Student: Which surface does this 83-residue minibinder cover on its target, a four helix bundle protein from the PVC group?

Target sequence: MYRYTLEAIKFIDELPKEKTSETIGNQLLRSATSIGANMVEANAASSRRDYTNFFNYALKSANETKFWLGLLRDSGKADKNRANKLLKETTEIANILASSILTLKGKR

Starting binder: DLIDEEDREFALLLIQILVRIKRIILDDDDDDDDDDDDDDDDDASDAARRVRALRRIKRPIKRYIRRQGSPDSEEFLRILDAL

Backbone model:
Amino acid sequence: MYRYTLEAIKFIDELPKEKTSETIGNQLLRSATSIGANMVEANAASSRRDYTNFFNYALKSANETKFWLGLLRDSGKADKNRANKLLKETTEIANILASSILTLKGKR
Amino acid sequence: DLIDEEDREFALLLIQILVRIKRIILDDDDDDDDDDDDDDDDDASDAARRVRALRRIKRPIKRYIRRQGSPDSEEFLRILDAL
Repeated sequence: MYRYTLEAIKFIDELPKEKTSETIGNQLLRSATSIGANMVEANAASSRRDYTNFFNYALKSANETKFWLGLLRDSGKADKNRANKLLKETTEIANILASSILTLKGKR
Repeated sequence: DLIDEEDREFALLLIQILVRIKRIILDDDDDDDDDDDDDDDDDASDAARRVRALRRIKRPIKRYIRRQGSPDSEEFLRILDAL
């Protein structure tokens, strides 16, 4: 997560100096940093319920990050190749989180 | 290299996630004990379900570790296959 977050910060810092790009970039920064923070909090959790809740928060942040990255790519404000690289890694993280949540919530 | 160490730390976090979830789902099935252990069909169905659930988590973790290509990736993949 640390390397992913640093790449996201660099991507945000290279956005155009426009109000819309800065506004979306701030949302991307918040959501992208929240992914790793919630995964770390989950690792420290002592109950199955808290563990699952932190994974839910991390997954929501990952999905939000995908939305902001897609918006920056599709609006032409960011380089498509760099946005797609971050999108791919974000999607891989989201898949891990979603699979974990499904297992933790198990149908029994 | 600092970047390689951060990639290693995240790979370890992903492995810890798998280990922790495996422990959680095994503890839920074992702690209720008891005398419902008569049916091998139920045990086989539970075992198959647990294998599928763990594979569902393990597969994207392995894909992520393979893509990162850290110096320790082969060892991490072996650890994941043993889990």

Tutor: It covers a mostly helical face. Binder helix 1 runs from the target's N-terminus past F55 to Y51 and L104, while helix 2 follows the target's K88 to T103. All structures and effects here are computational, with a model's assessment of the interface, rather than an experiment, deciding each outcome.

Student: With the starting binder as the parent sequence, what do R56A and P60N do?

Tutor: The pair is computed to be highly favorable, and this design becomes the parent sequence. In helix 2, A56 gives up the hydrogen bonds R56 makes to the target's S99 and T103. Where P60 only rests on target I96, N60 also meets N95 and hydrogen-bonds to its backbone and to S99. Removing proline may help the helix too, but neither substitution can be credited alone.

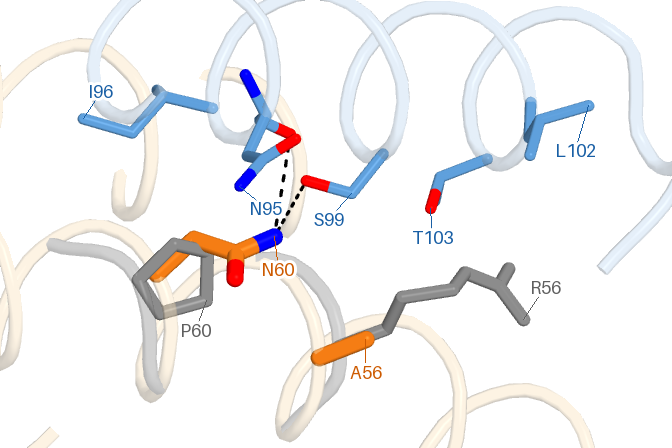
P60N and R56A, with old side chains gray, new ones orange, and target N95, I96, S99, L102 and T103 blue. Only one of the repeated predictions is pictured each time, with dashes for its possible hydrogen bonds; the text follows the consensus of the predictions, so the two can differ.

Student: What about Y64I, further along helix 2?

Tutor: That design is expected to be a weaker binder, so Y64 stays. Tyrosine lies against target E89, I93 and I96 and hydrogen-bonds to E89, whereas isoleucine contacts only E92. The site probably suits a long ring with a polar tip.

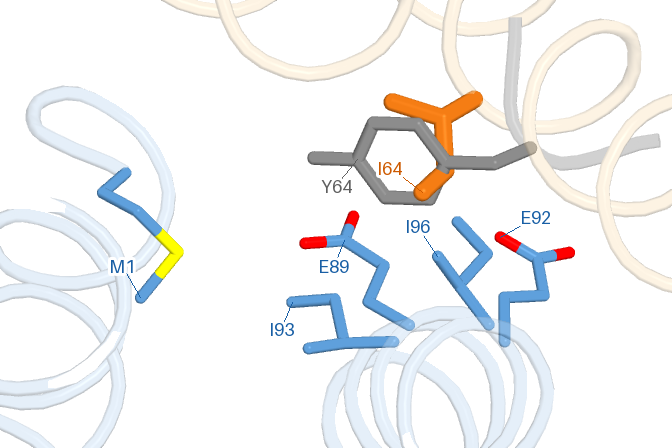
Y64I with target M1, E89, E92, I93 and I96.

Student: And A56L?

Tutor: It is predicted to be tolerated, without gain, and alanine remains. Leucine settles against target S99, which alanine only grazes, but extra nonpolar bulk beside this small polar residue seems to add little.

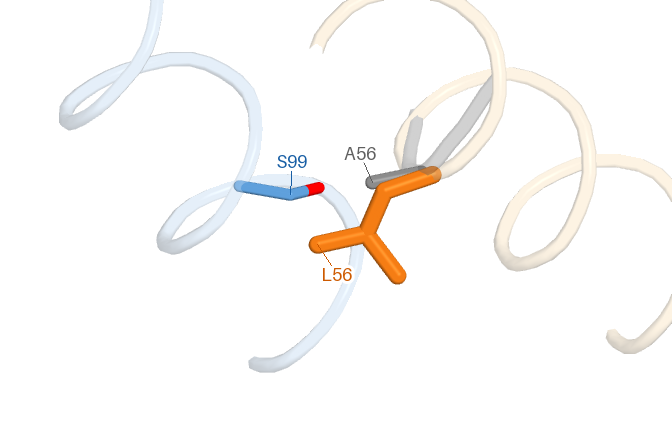
A56L beside target S99.

Student: How do D46R and A53G fare together?

Tutor: They are predicted to be advantageous, and both enter the parent sequence. Position 46 of helix 2 has no lasting target contact with either residue. A53 leans on target T103, while G53 hydrogen-bonds to it through the binder's backbone. Losing the methyl may allow a closer approach, though D46R could also contribute.

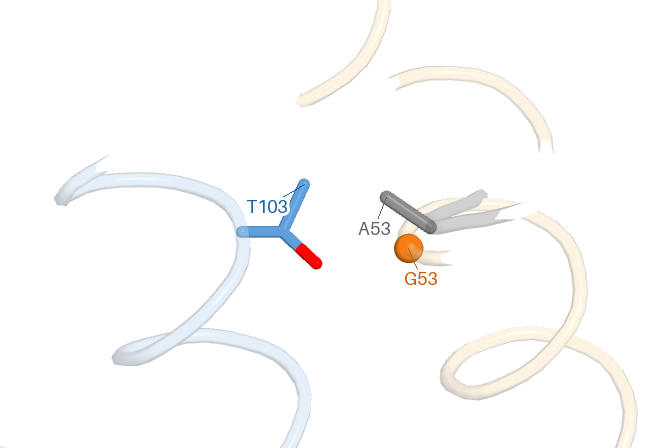
A53G beside target T103.

Student: What happens with R20D and Q68Y?

Tutor: The computed effect is neutral, so neither is kept. In helix 1, D20 still touches target Y51 but lacks arginine's hydrogen bonds to the backbone of A42, N43 and A45. In helix 2, Q68 hydrogen-bonds to target R3; Y68 does so through its backbone, contacts E89 and E92, and bonds to the E89 backbone. Gains at one site may offset losses at the other.

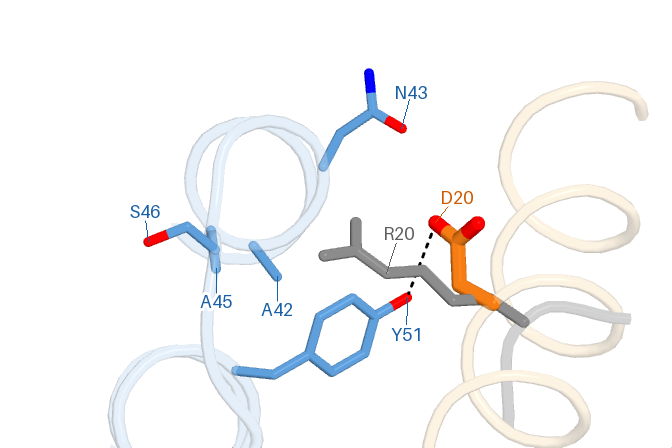
R20D with target A42, N43, A45, S46 and Y51.

Student: What does N60L do?

Tutor: By the model, it makes the design less likely to bind, and N60 is retained. Leucine is similar in size and still sits on target N95 and I96, but its side chain cannot hydrogen-bond to the N95 backbone or S99. The bond from binder G53 to target T103 also disappears. This suggests that the amide matters beyond filling space.

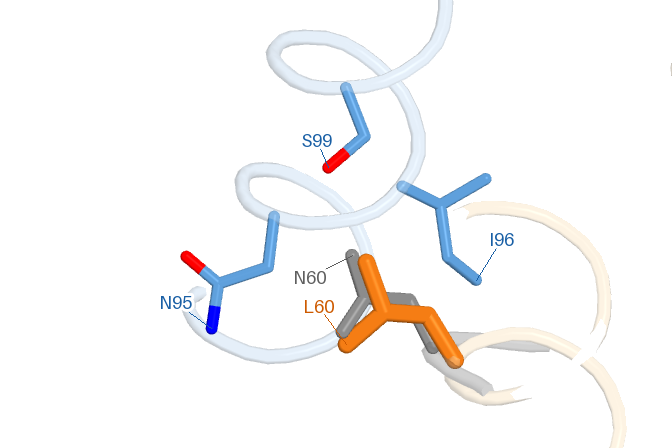
N60L with target N95, I96 and S99.

Student: And L14R with L54M?

Tutor: These are computed to be strongly unfavorable and are dropped. L14 in helix 1 rests on target I96; R14 keeps that contact and adds a salt bridge to E92. In helix 2, M54 loses leucine's faint contact with target T103. The binder also sits differently on the target, perhaps to accommodate a charge at a nonpolar site, although the two effects cannot be separated.

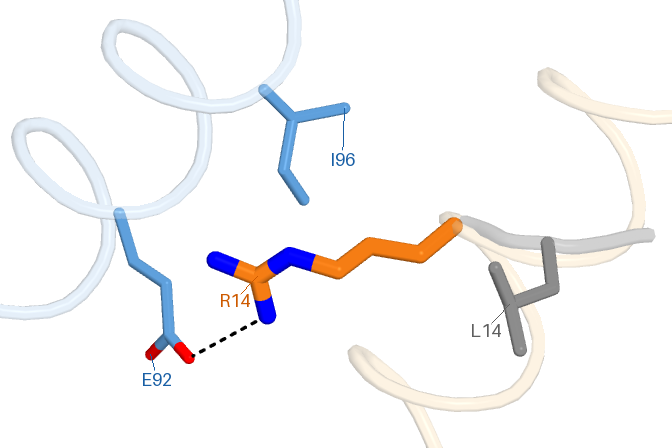
L14R with target E92 and I96, the old binder superimposed on the new pose.

Student: What comes of I3P and G53A?

Tutor: A weaker binder is expected, so the parent sequence stands. Proline in helix 1 touches target R3 as isoleucine does, while A53 trades glycine's backbone hydrogen bond to target T103 for simple packing. That fits a preference for G53, but proline could also disturb the start of its helix.

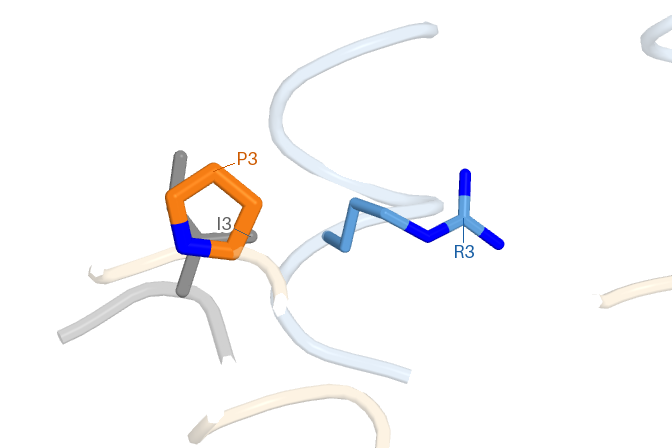
I3P beside target R3.

Student: How about R20I and Q68D?

Tutor: This pair is predicted to be damaging and is left out. I20 stays against target Y51 without arginine's bonds to the target backbone. D68 replaces a hydrogen bond to target R3 with a salt bridge, and binder D28 loses its bridge to target R48. The neutral design containing R20D lacks the same backbone bonds, so their loss alone does not settle the outcome.

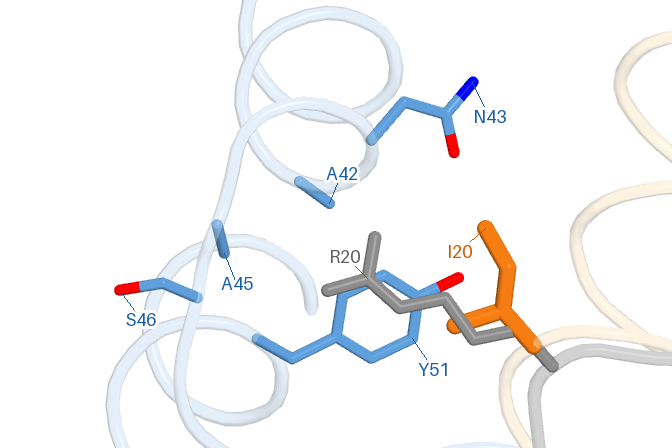
R20I with target A42, N43, A45, S46 and Y51.

Student: What is the effect of L54F?

Tutor: It is computed to be unfavorable, and L54 stays. Both side chains merely brush target T103. Elsewhere, however, binder I21 loses contact with target Y51 and T103, and binder I25 with T103. The larger ring may shift how the binder's helices sit together.

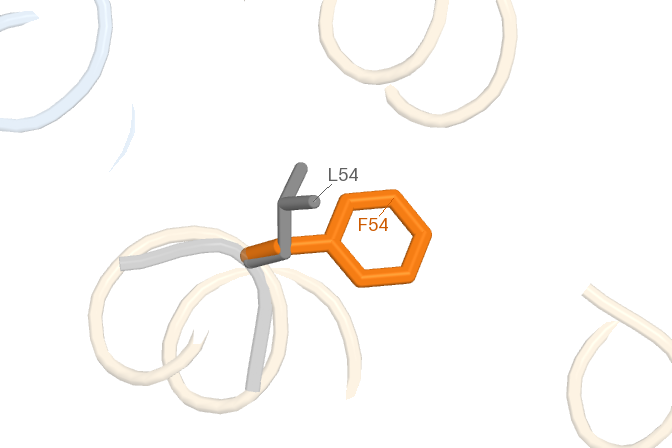
L54F, with no target residue near enough to be drawn.

Student: And E6L with I17M, both in helix 1?

Tutor: The design is about as likely to bind as the parent sequence, by the model, and is not adopted. L6 preserves the contact with target Y2, and M17 the nonpolar contact with F55. Binder D4 and D7 gain polar contacts at the target's N-terminus, possibly balanced by binder I21 and Q68 letting go of target T103 and R3, respectively.

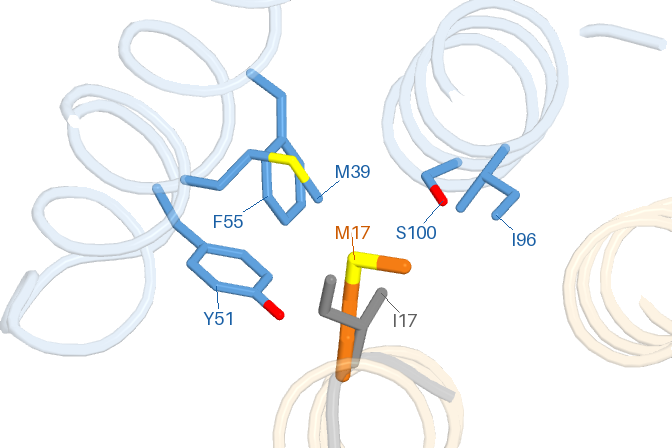
I17M with target M39, Y51, F55, I96 and S100.

Student: What does I21S do?

Tutor: The substitution is predicted to be damaging, so it is discarded. From helix 1, I21 nestles among target Y51, S100, T103 and L104. Small, polar serine hardly reaches Y51 and L104, probably leaving this partly hydrophobic pocket underfilled.

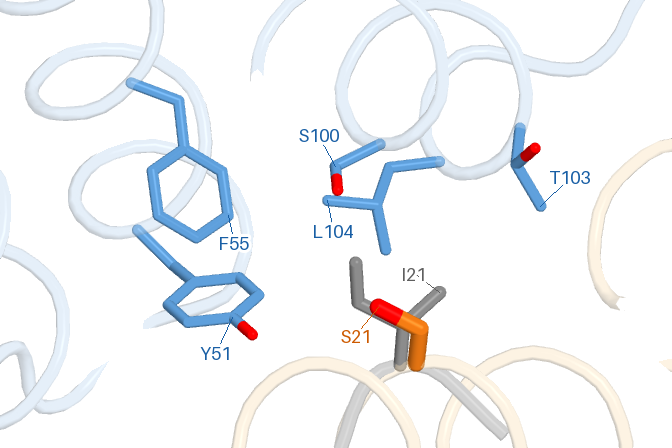
I21S with target Y51, F55, S100, T103 and L104.

Student: And I21L at the same position?

Tutor: This design is expected to be a much weaker binder, and I21 remains. Leucine keeps target Y51, S100 and L104 but misses T103, and binder I24 comes away from target L104. Isoleucine branches nearer the backbone, so shape seems to matter as well as hydrophobicity. The contacts do not explain why leucine costs more than serine.

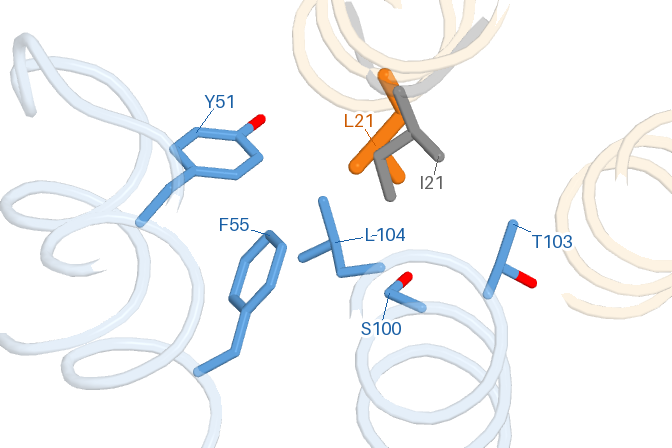
I21L with target Y51, F55, S100, T103 and L104.

Student: What about L2I and I24F?

Tutor: They are predicted to be tolerated, leaving the parent sequence unchanged. At one end of helix 1, either residue at position 2 only skims target Y2. At the other, F24 keeps isoleucine's contacts with target R48, Y51 and L104 and adds S47. There appears to be room for a ring, with no evident reward.

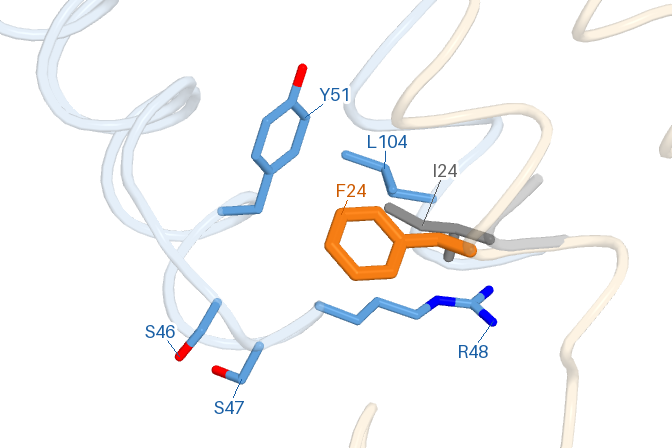
I24F with target S46, S47, R48, Y51 and L104.

Student: How do E6D and D28A turn out?

Tutor: Little change is computed, and neither carries forward. D6 touches target Y2 as glutamate does and adds hydrogen bonds to the backbone of M1, Y2 and R3. In the binder's loop, A28 forfeits the salt bridge to target R48, while binder Q68 loses its bond to target R3. These changes may cancel, or each may matter little.

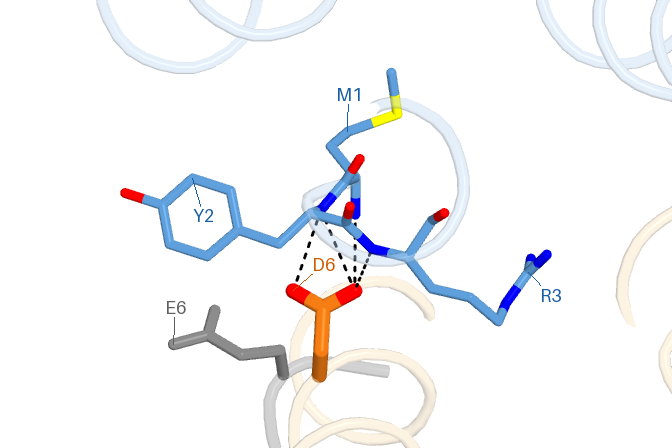
E6D with target M1, Y2 and R3.

Student: What happens with R63T?

Tutor: The model finds this design more likely to bind, and it becomes the parent sequence. In helix 2, R63 scarcely meets target E92 despite their opposite charges, whereas T63 rests against it. A compact side chain may fit there at less cost than a long, flexible one.

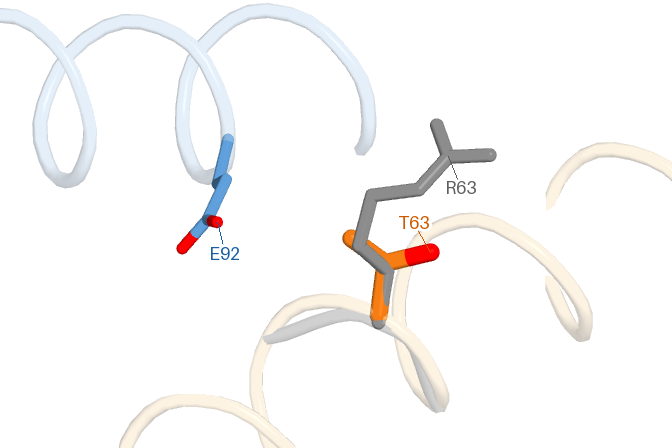
R63T beside target E92.

Student: And I3E with I21Q?

Tutor: Together they are predicted to be severely damaging and are not kept. E3 loses isoleucine's contact with target R3 and forms no steady salt bridge. Q21 touches target S100 and L104 and hydrogen-bonds to the S100 backbone, but gives up Y51 and T103. This agrees with the other substitutions at position 21, though I3E may share responsibility.

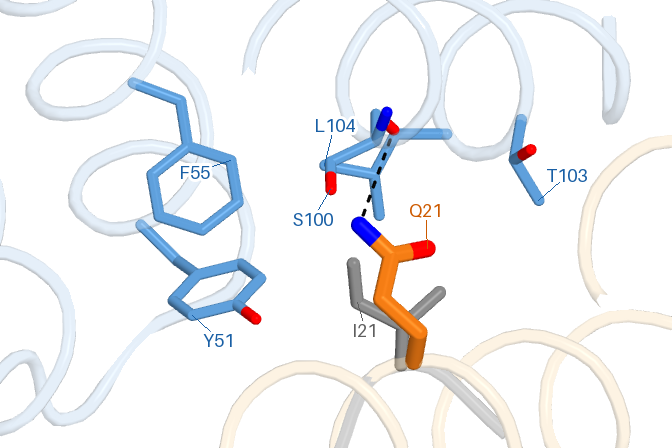
I21Q with target Y51, F55, S100, T103 and L104.

Student: Which design comes out best overall?

Tutor: The one carrying D46R, A53G, R56A, P60N and R63T. It is expected to be a much stronger binder than the starting design, and its interface is predicted with confidence.

Final sequence: DLIDEEDREFALLLIQILVRIKRIILDDDDDDDDDDDDDDDDDASRAARRVRGLRAIKRNIKTYIRRQGSPDSEEFLRILDAL

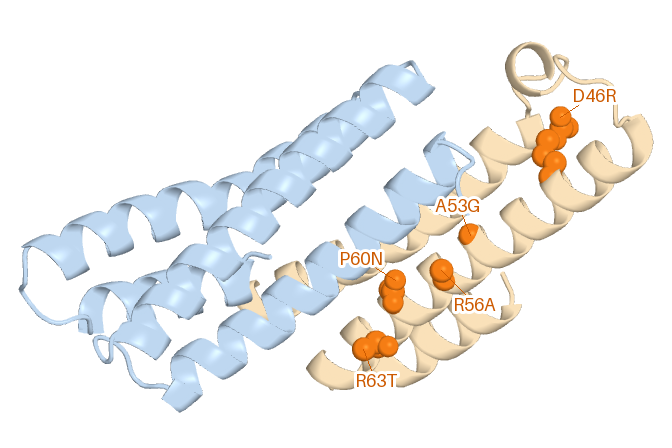
The final complex, with the target pale blue, the binder pale orange and side chains that differ from the start as orange spheres.

Student: So what does this target want from a binder?

Tutor: The predictions favor a closely fitted nonpolar core. Binder I21 is the clearest case, with isoleucine preferred among target Y51, S100, T103 and L104. Around it, binder I24 meets target Y51 and L104, I17 meets F55, and L14 and I61 cover I96. Binder I57 lies on target S99, S100 and T103, though it and I61 are never varied.

Along helix 2, they favor a hydrogen-bonding amide at 60 for target N95 and S99, compact threonine at 63 against E92, and tyrosine at 64 across E89, I93 and I96. Glycine at 53, beside target T103, and arginine at 20, reaching the target backbone, look worth keeping, but the evidence comes only from paired substitutions and is mixed for R20.

Binder positions 2, 6, 17, 24, 28 and 56 appear to accept the alternatives in the neutral designs. The predictions argue against reshaping I21 or making it polar, putting aliphatic residues at 60 or 64, adding a ring at 54 and, less certainly, placing a charge at 14. An added salt bridge or hydrogen bond is no guarantee of better predicted binding.